The starting design is a 63-residue minibinder modelled against a RidA family protein from Pseudomonadota.

Target: MSTVVRGGDFLFVRGLTAVDPQSGERVRGTTASETRQILTHLKQLLEAAGSSLERVVKVNVWLHSMLEAPNMNEVYARFFSDPPPARTVCGARLPDGVKVIIECTALA

Starting binder: SSGLEAVIEIPAKNAKGARAELREMLQSAKDNGIEDPEVYENVRSTFSAYIQFLKARGLDDDQ

Predicted structure:
């Protein structure tokens, strides 16, 4: 199912959680593995929409624990070049045992 | 508890931007099924403190 909405010159990607690309089922993993799955999926979604990770201007990250931010950041840094997009990171208990949720806004 | 792990990154550089980001993050919490009222209270208070910090330094909306 599509989680990308176009509005004007922007693409809005709703919160992604980690899913197995073949089955579409939610993947339960480490913070790092969930981050990797999400950002790999995000890259594919943006490219299918004619955009790219290089065109992302804002990222919002929800973590099940801010103690896990270093583990998320280690993976995250591999997907976004310097200078990275603006980013907000918040901690909260997340639904369904999810460790990471990532959403973004990109230029179309 | 979950409230202790609040926002630690706010990229906005002026109060107008920080208020817009607060609205965005509260909506994001709702859209992602986050229902714990402590999360909402913590996000609001953290952004409010940061907005007051920016305003005290003259970093309102346009410089």
């Amino acid at each position: 199912m599509s989680t990308v909405v176009r509005g004007g010159d922007f693409l809005f990607v709703r919160g992604l959680t980690a899913v197995d690309p073949q089955s579409g089922e939610r993947v339960r993993g480490t913070t790092a593995s969930e981050t990797r799955q999400i950002l790999t999926h995000l890259k594919q979604l943006l490219e299918a929409a004619g955009s790219s990770l290089e065109r992302v201007v804002k990222v919002n990250v929800w973590l099940h624990s801010m103690l896990e931010a270093p583990n998320m950041n280690e993976v995250y840094a591999r997907f976004f070049s310097d200078p990275p997009p603006a980013r907000t990171v918040c901690g909260a208990r997340l639904p369904d045992g999810v460790k990471v949720i990532i959403e973004c806004t990109a230029l179309a | 508890s979950s409230g202790l792990e609040a926002v630690i990154e706010i990229p906005a550089k002026n109060a107008k931007g920080a208020r817009a980001e607060l609205r965005e993050m509260l909506q994001s919490a709702k859209d992602n099924g986050i229902e714990d009222p402590e999360v909402y209270e913590n996000v609001r208070s953290t952004f409010s403190a940061y907005i007051q910090f920016l305003k005290a330094r003259g970093l309102d909306d346009d410089q």

The binder's first strand runs along target residues R87 to C90, with a backbone hydrogen bond from binder I8 to target V89. Its first helix lies across the target's sheet, where binder M25, S28 and A29, joined by I34 and V39, gather around target W62.

All structures and binding outcomes here are computational estimates, and none has been measured. Each step edits the parent, the best binder so far.

## Step 1: E9->F + M25->S + G33->M

Strand residue E9 forms a salt bridge with target R87, helix residue M25 rests on target N60, W62 and T88, and loop residue G33 grazes target P95. What does replacing all three do?

Result: The combination is predicted to weaken binding, and no reliable pose emerges. Losing the salt bridge or the methionine's packing could be responsible, but the edits cannot be separated.

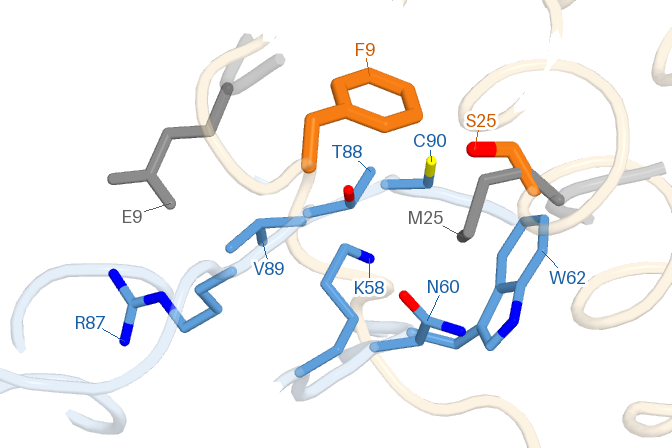
E9->F and M25->S overlaid on the parent's pose, with old side chains gray, new ones orange, and target residues including W62, R87 and T88 blue. Here and below, any dashes link polar atoms that lie close in one sampled model; the description keeps to bonds found in a majority of the models.

## Step 2: A6->M

A6, in the binder's strand, only brushes target M66 and G91. How does a longer nonpolar side chain fare?

Result: The edit is computed to be favorable and is carried forward. M6 settles against target C90, probably burying surface that alanine cannot reach.

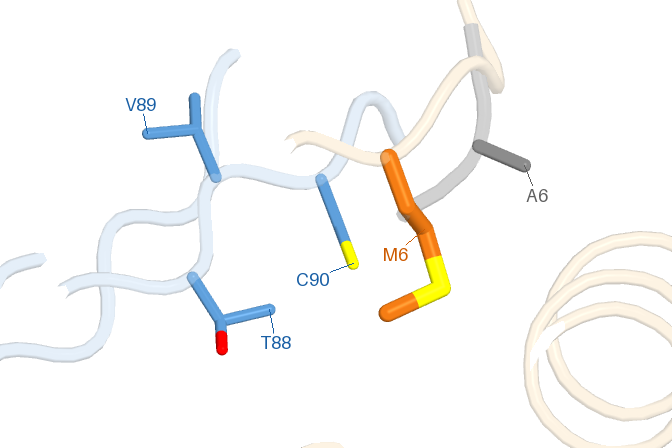
A6->M beside target T88, V89 and C90.

## Step 3: G3->S

G3, in the binder's opening loop, has no lasting contact with the target. Does serine make a difference?

Result: It is predicted to weaken binding, so the parent stands. S3 also stays clear of the target, leaving the loss unexplained by contacts.

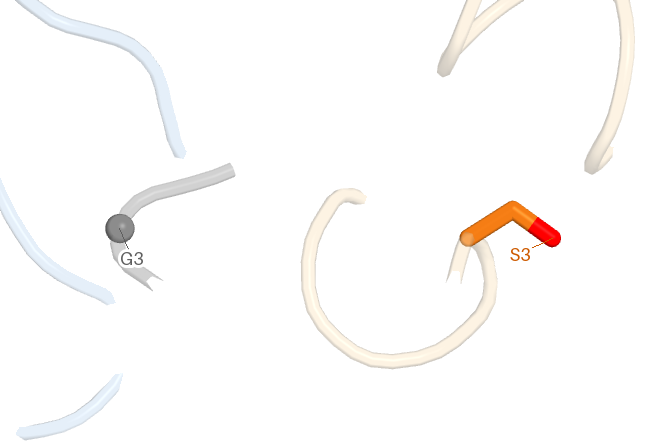
G3->S, with no target residue close enough to draw.

## Step 4: G3->D

What if the same untethered glycine becomes a negatively charged aspartate?

Result: This edit is computed to be unfavorable too. D3 finds no steady partner. Glycine's backbone freedom may suit this parent's loop better than either replacement.

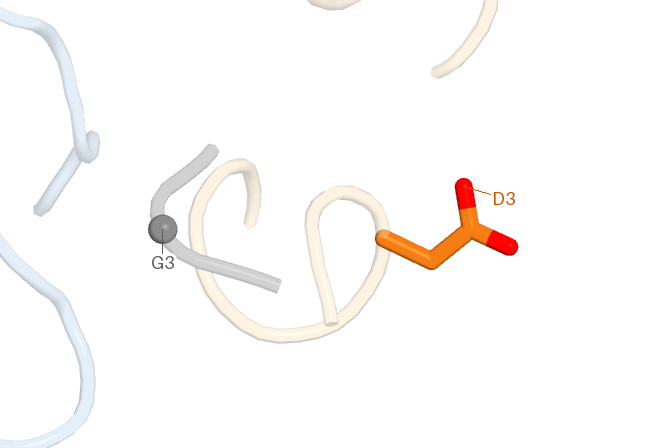
G3->D, with no target residue in drawing range.

## Step 5: G3->P + L4->R + I10->S

In the binder's loops, G3 is free of the target, L4 grazes target A92, and I10 leans on target A86. What follows from editing them together?

Result: The trio is predicted to strengthen binding and becomes the parent. S10 still rests on target A86, while P3 and R4 make no steady contact. Elsewhere, binder E24 loses its hydrogen bond to target N60 but also its closeness to the like-charged target E103. Reduced repulsion might contribute, though no single edit can be credited.

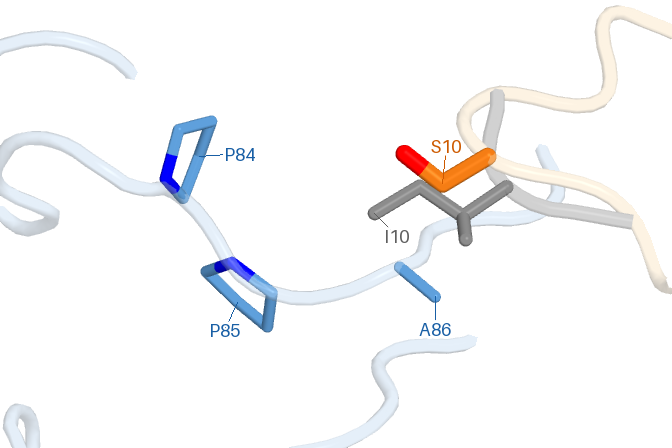
I10->S beside target P84, P85 and A86.

## Step 6: E5->L

In this parent, strand residue E5 only skims target M66 and V89 to G91. Does a nonpolar leucine change matters?

Result: Predicted binding is essentially unchanged, and E5 stays. L5 makes a backbone hydrogen bond with target G91, so an added contact need not mean a gain.

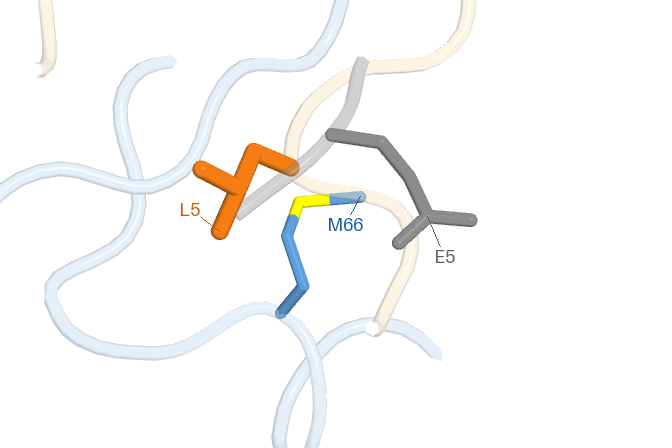
E5->L near target M66.

## Step 7: R4->D

Binder R4 sits in the opening loop without a steady partner. What does reversing its charge do?

Result: The reversal is computed to be strongly unfavorable. D4 also lacks a partner, and binder E24 regains its hydrogen bond to target N60. These contacts do not explain so large a loss; longer-range electrostatics is one possibility.

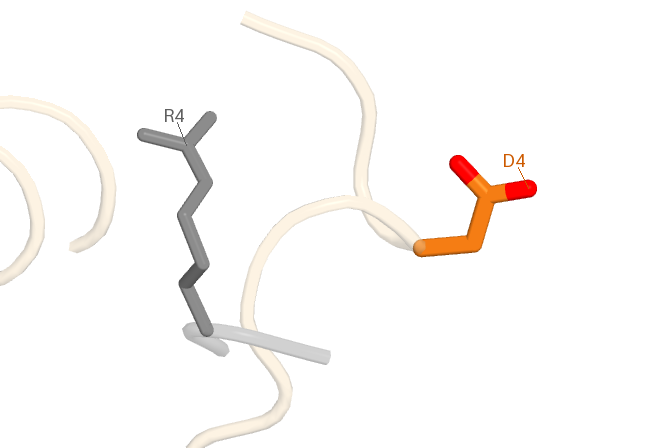
R4->D, with no target residue near enough to show.

## Step 8: A29->L

A29, on the binder's first helix, lies against target W62. How does a larger hydrophobic group fare there?

Result: Leucine is predicted to weaken binding greatly, and the binder cannot be placed with confidence. The space beside the tryptophan ring probably fits little more than a methyl group.

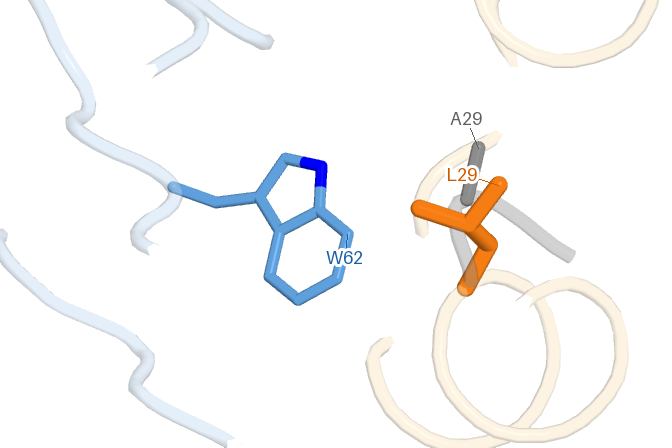
A29->L beside target W62.

## Step 9: M6->S + E9->I + E24->A

Binder M6 touches target C90, while E9 and helix residue E24 form salt bridges with target R87 and K58, respectively. What happens when all three change?

Result: The set is computed to be highly unfavorable, with no dependable pose. It removes a nonpolar contact and both charges at once, and any of these losses could matter.

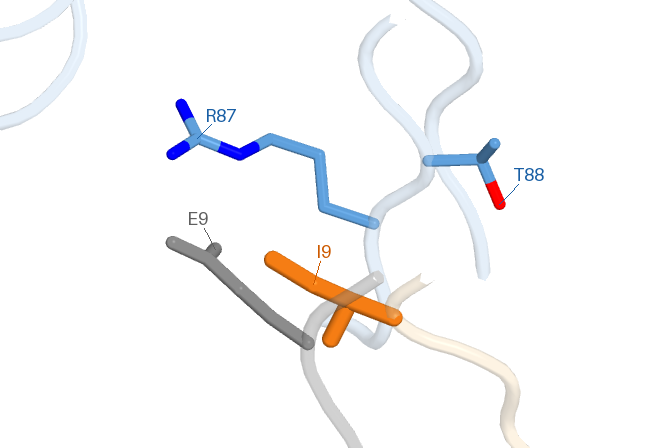
E9->I near target R87 and T88.

## Step 10: D36->A

Binder loop residue D36 forms a salt bridge with target R93. What is the effect of trimming it to alanine?

Result: The edit is computed to be about neutral and is not kept. A36 has no steady contact, suggesting that the salt bridge brings little net benefit, as is common when charges compete with water.

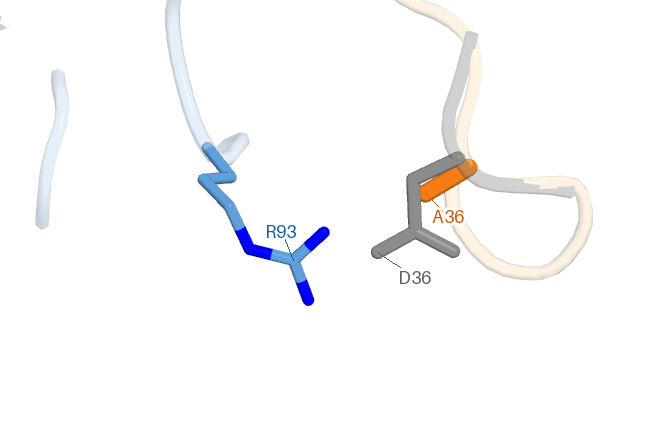
D36->A beside target R93.

## Step 11: M6->K + V7->M + S28->R

Binder M6 meets target C90. V7 now touches target M66 and pairs with the backbone of target V89, while helix residue S28 hydrogen-bonds to target W62 and E103. How do long side chains do at these sites?

Result: Together they are predicted to weaken binding severely, and the pose becomes uncertain. Crowding or partly buried charge is plausible, but neither can be pinned on one edit.

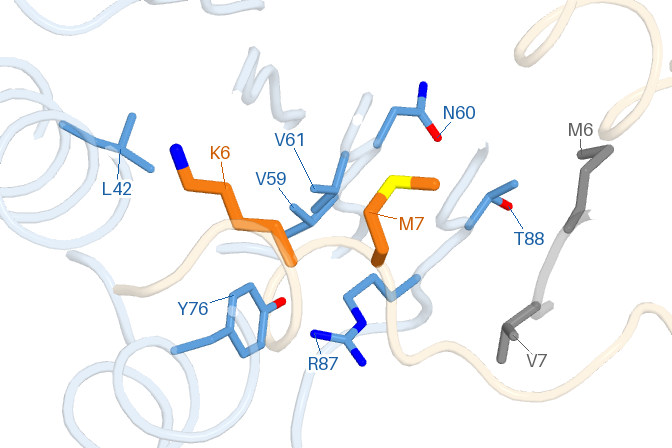
V7->M and M6->K overlaid on the parent's pose, with target residues including N60, R87 and T88.

## Step 12: P3->G + M6->A + S10->I

Binder P3 has no steady contact, M6 lies on target C90, and S10 on target A86. What if all three revert to their starting residues?

Result: The reversion is computed to be very unfavorable. G3 and I10 hold no steady contact, and A6 bonds to the backbone of target G91. Binder E9 leaves its backbone pairing with target R87 and replaces V7 opposite target V89. The strand appears to slip out of register, which may account for the loss.

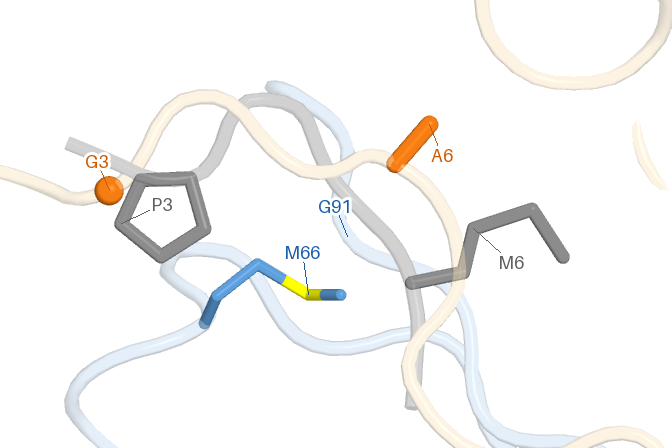
M6->A and P3->G with target M66 and G91.

## Step 13: V7->I + E9->V + I34->F

Binder V7 and E9 pair with target V89 and R87, and loop residue I34 nestles among target W62, A92 and L94. How does this more hydrophobic set perform?

Result: It is predicted to weaken binding sharply and yields no trustworthy pose. Phenylalanine may be too bulky for the niche, and valine cannot keep E9's salt bridge, but their shares are unknown.

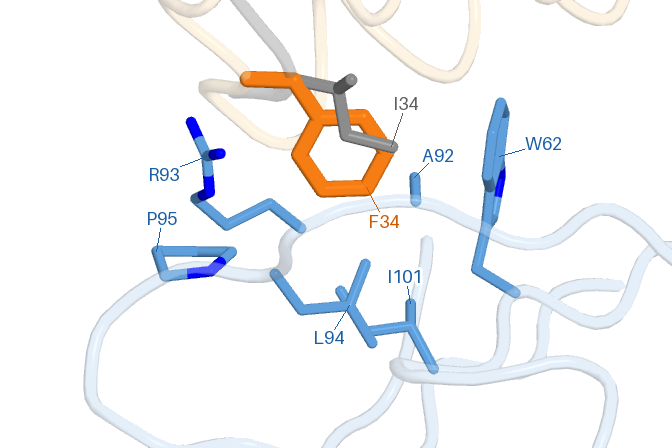
I34->F among target W62, A92, L94 and I101.

## Step 14: E9->Y

Binder E9 engages target R87 through backbone pairing, packing and a salt bridge. What does an uncharged aromatic residue do here?

Result: Tyrosine is computed to be unfavorable. Y9 keeps the pairing and packing but loses the salt bridge, which suggests that the negative charge itself is useful.

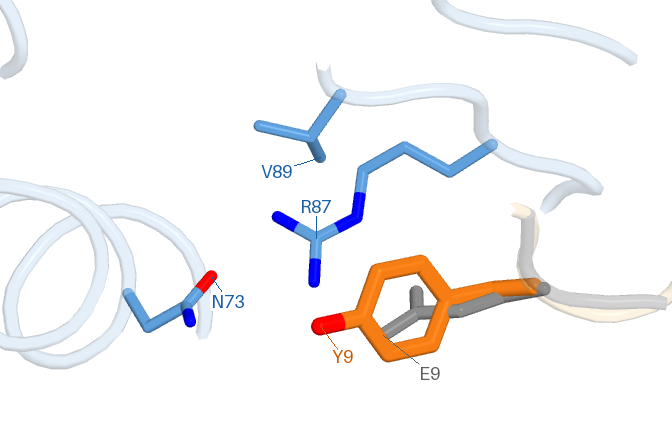
E9->Y with target N73, R87 and V89.

## Step 15: M6->Q

Binder M6 rests against target C90. How does glutamine, similar in length but polar, compare?

Result: This single edit is predicted to weaken binding greatly, leaving no convincing pose. Alongside step 2, it implies that the site needs nonpolar character as well as reach.

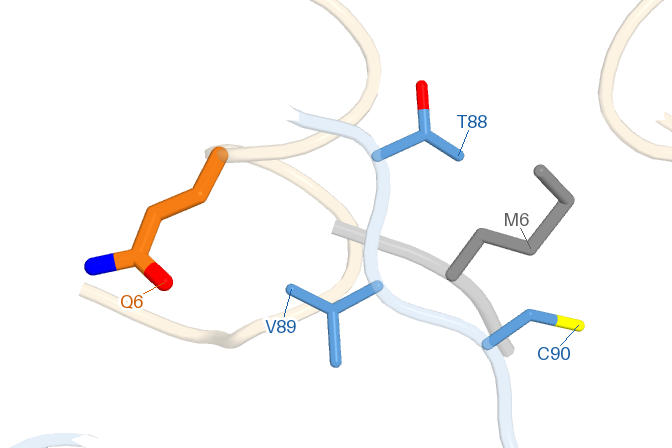
M6->Q overlaid on the parent's pose, beside target T88, V89 and C90.

## Step 16: N32->R

N32, on the binder's first helix, touches target I101 and hydrogen-bonds to target E103. What comes of placing arginine near that glutamate?

Result: The edit is computed to be strongly unfavorable, and no reliable placement is found. Despite the complementary charge, arginine is probably too long for the space asparagine fills.

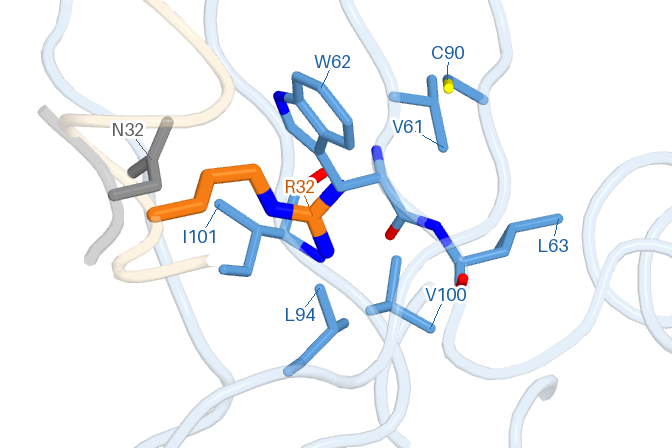
N32->R overlaid on the parent's pose, with target residues including W62, L94 and I101.

## Step 17: D36->Q

Binder D36 still has its salt bridge to target R93. How does a longer, neutral amide fare?

Result: Glutamine is predicted to strengthen binding and joins the parent. Q36 lies against target R93 and hydrogen-bonds to its backbone. Since alanine makes little difference here, the gain likely comes from these new contacts rather than from removing the charge.

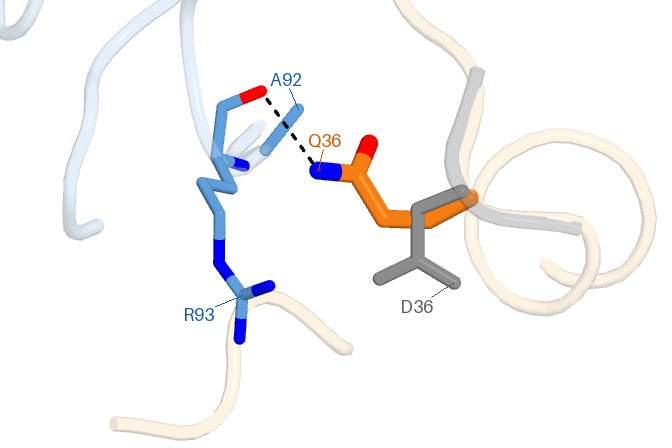
D36->Q beside target A92 and R93.

## Step 18: P3->D + E9->D + S10->G

Binder P3 now grazes target G91, E9 engages target R87, and S10 touches target A86. What do two aspartates and a glycine do?

Result: They are computed to be highly unfavorable, and the pose shifts. D9 keeps the backbone bond and salt bridge to target R87 but loses the packing, G10 scarcely reaches target A86, and D3 has no steady contact. Shorter side chains may loosen this end of the strand, though the edits are not isolated.

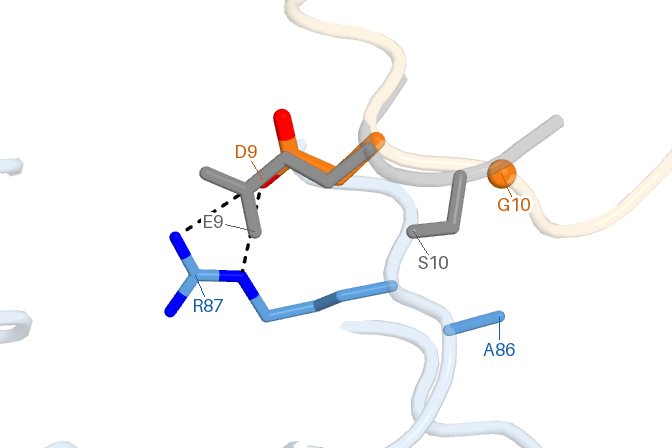
E9->D and S10->G beside target A86 and R87.

## Step 19: P3->S

Binder P3 makes only glancing contact with target G91. Does exchanging its rigid ring for serine matter?

Result: Predicted binding stays about level, and P3 remains. S3 has no steady contact, and proline seems dispensable in this parent.

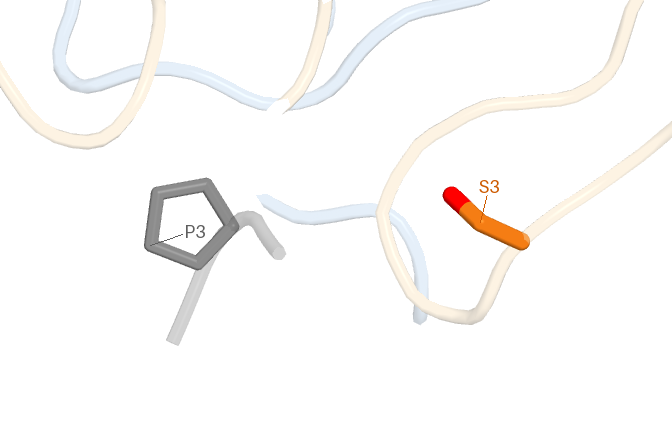
P3->S, with no target residue close enough to appear.

## The best design

The best design carries G3->P + L4->R + A6->M + I10->S + D36->Q, from steps 2, 5 and 17. Together these edits are predicted to strengthen binding greatly over the start, and the interface is modelled with confidence.

Final binder: SSPREMVIESPAKNAKGARAELREMLQSAKDNGIEQPEVYENVRSTFSAYIQFLKARGLDDDQ

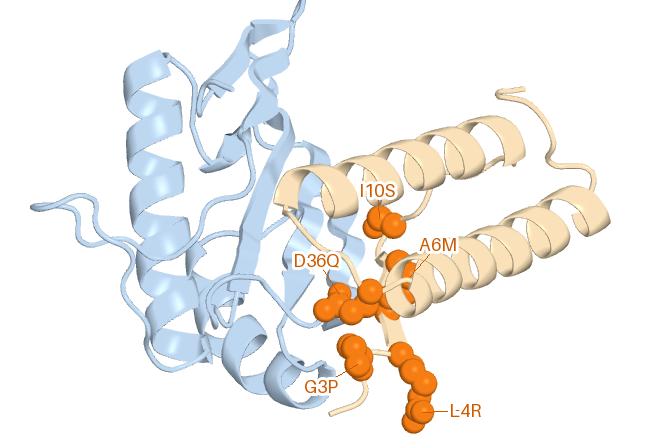
The final complex, with the target pale blue, the binder pale orange, and side chains that differ from the start as orange spheres.

## What this target wants

The predictions favor a binder strand paired with the target's sheet, with binder V7 opposite target V89 and binder E9 opposite target R87. They prefer a long nonpolar side chain at binder position 6, against target C90, and a glutamate at position 9 that offers both packing and charge. Binder S10 extends this contact to target A86.

They also favor a close fit around target W62, supplied by binder M25, S28, A29, I34 and V39. Compact polar residues at binder positions 28 and 32 bond to target E103, binder E24 pairs with target K58, and glutamine at position 36 reaches the backbone of target R93. Of these positions, only 29, 32 and 36 are tested singly.

The predictions argue against extra bulk at binder positions 29 and 32, a polar residue at 6, and loss of the charge at 9. They also disfavor aspartate at 3 or 4, even though that loop hardly touches the target.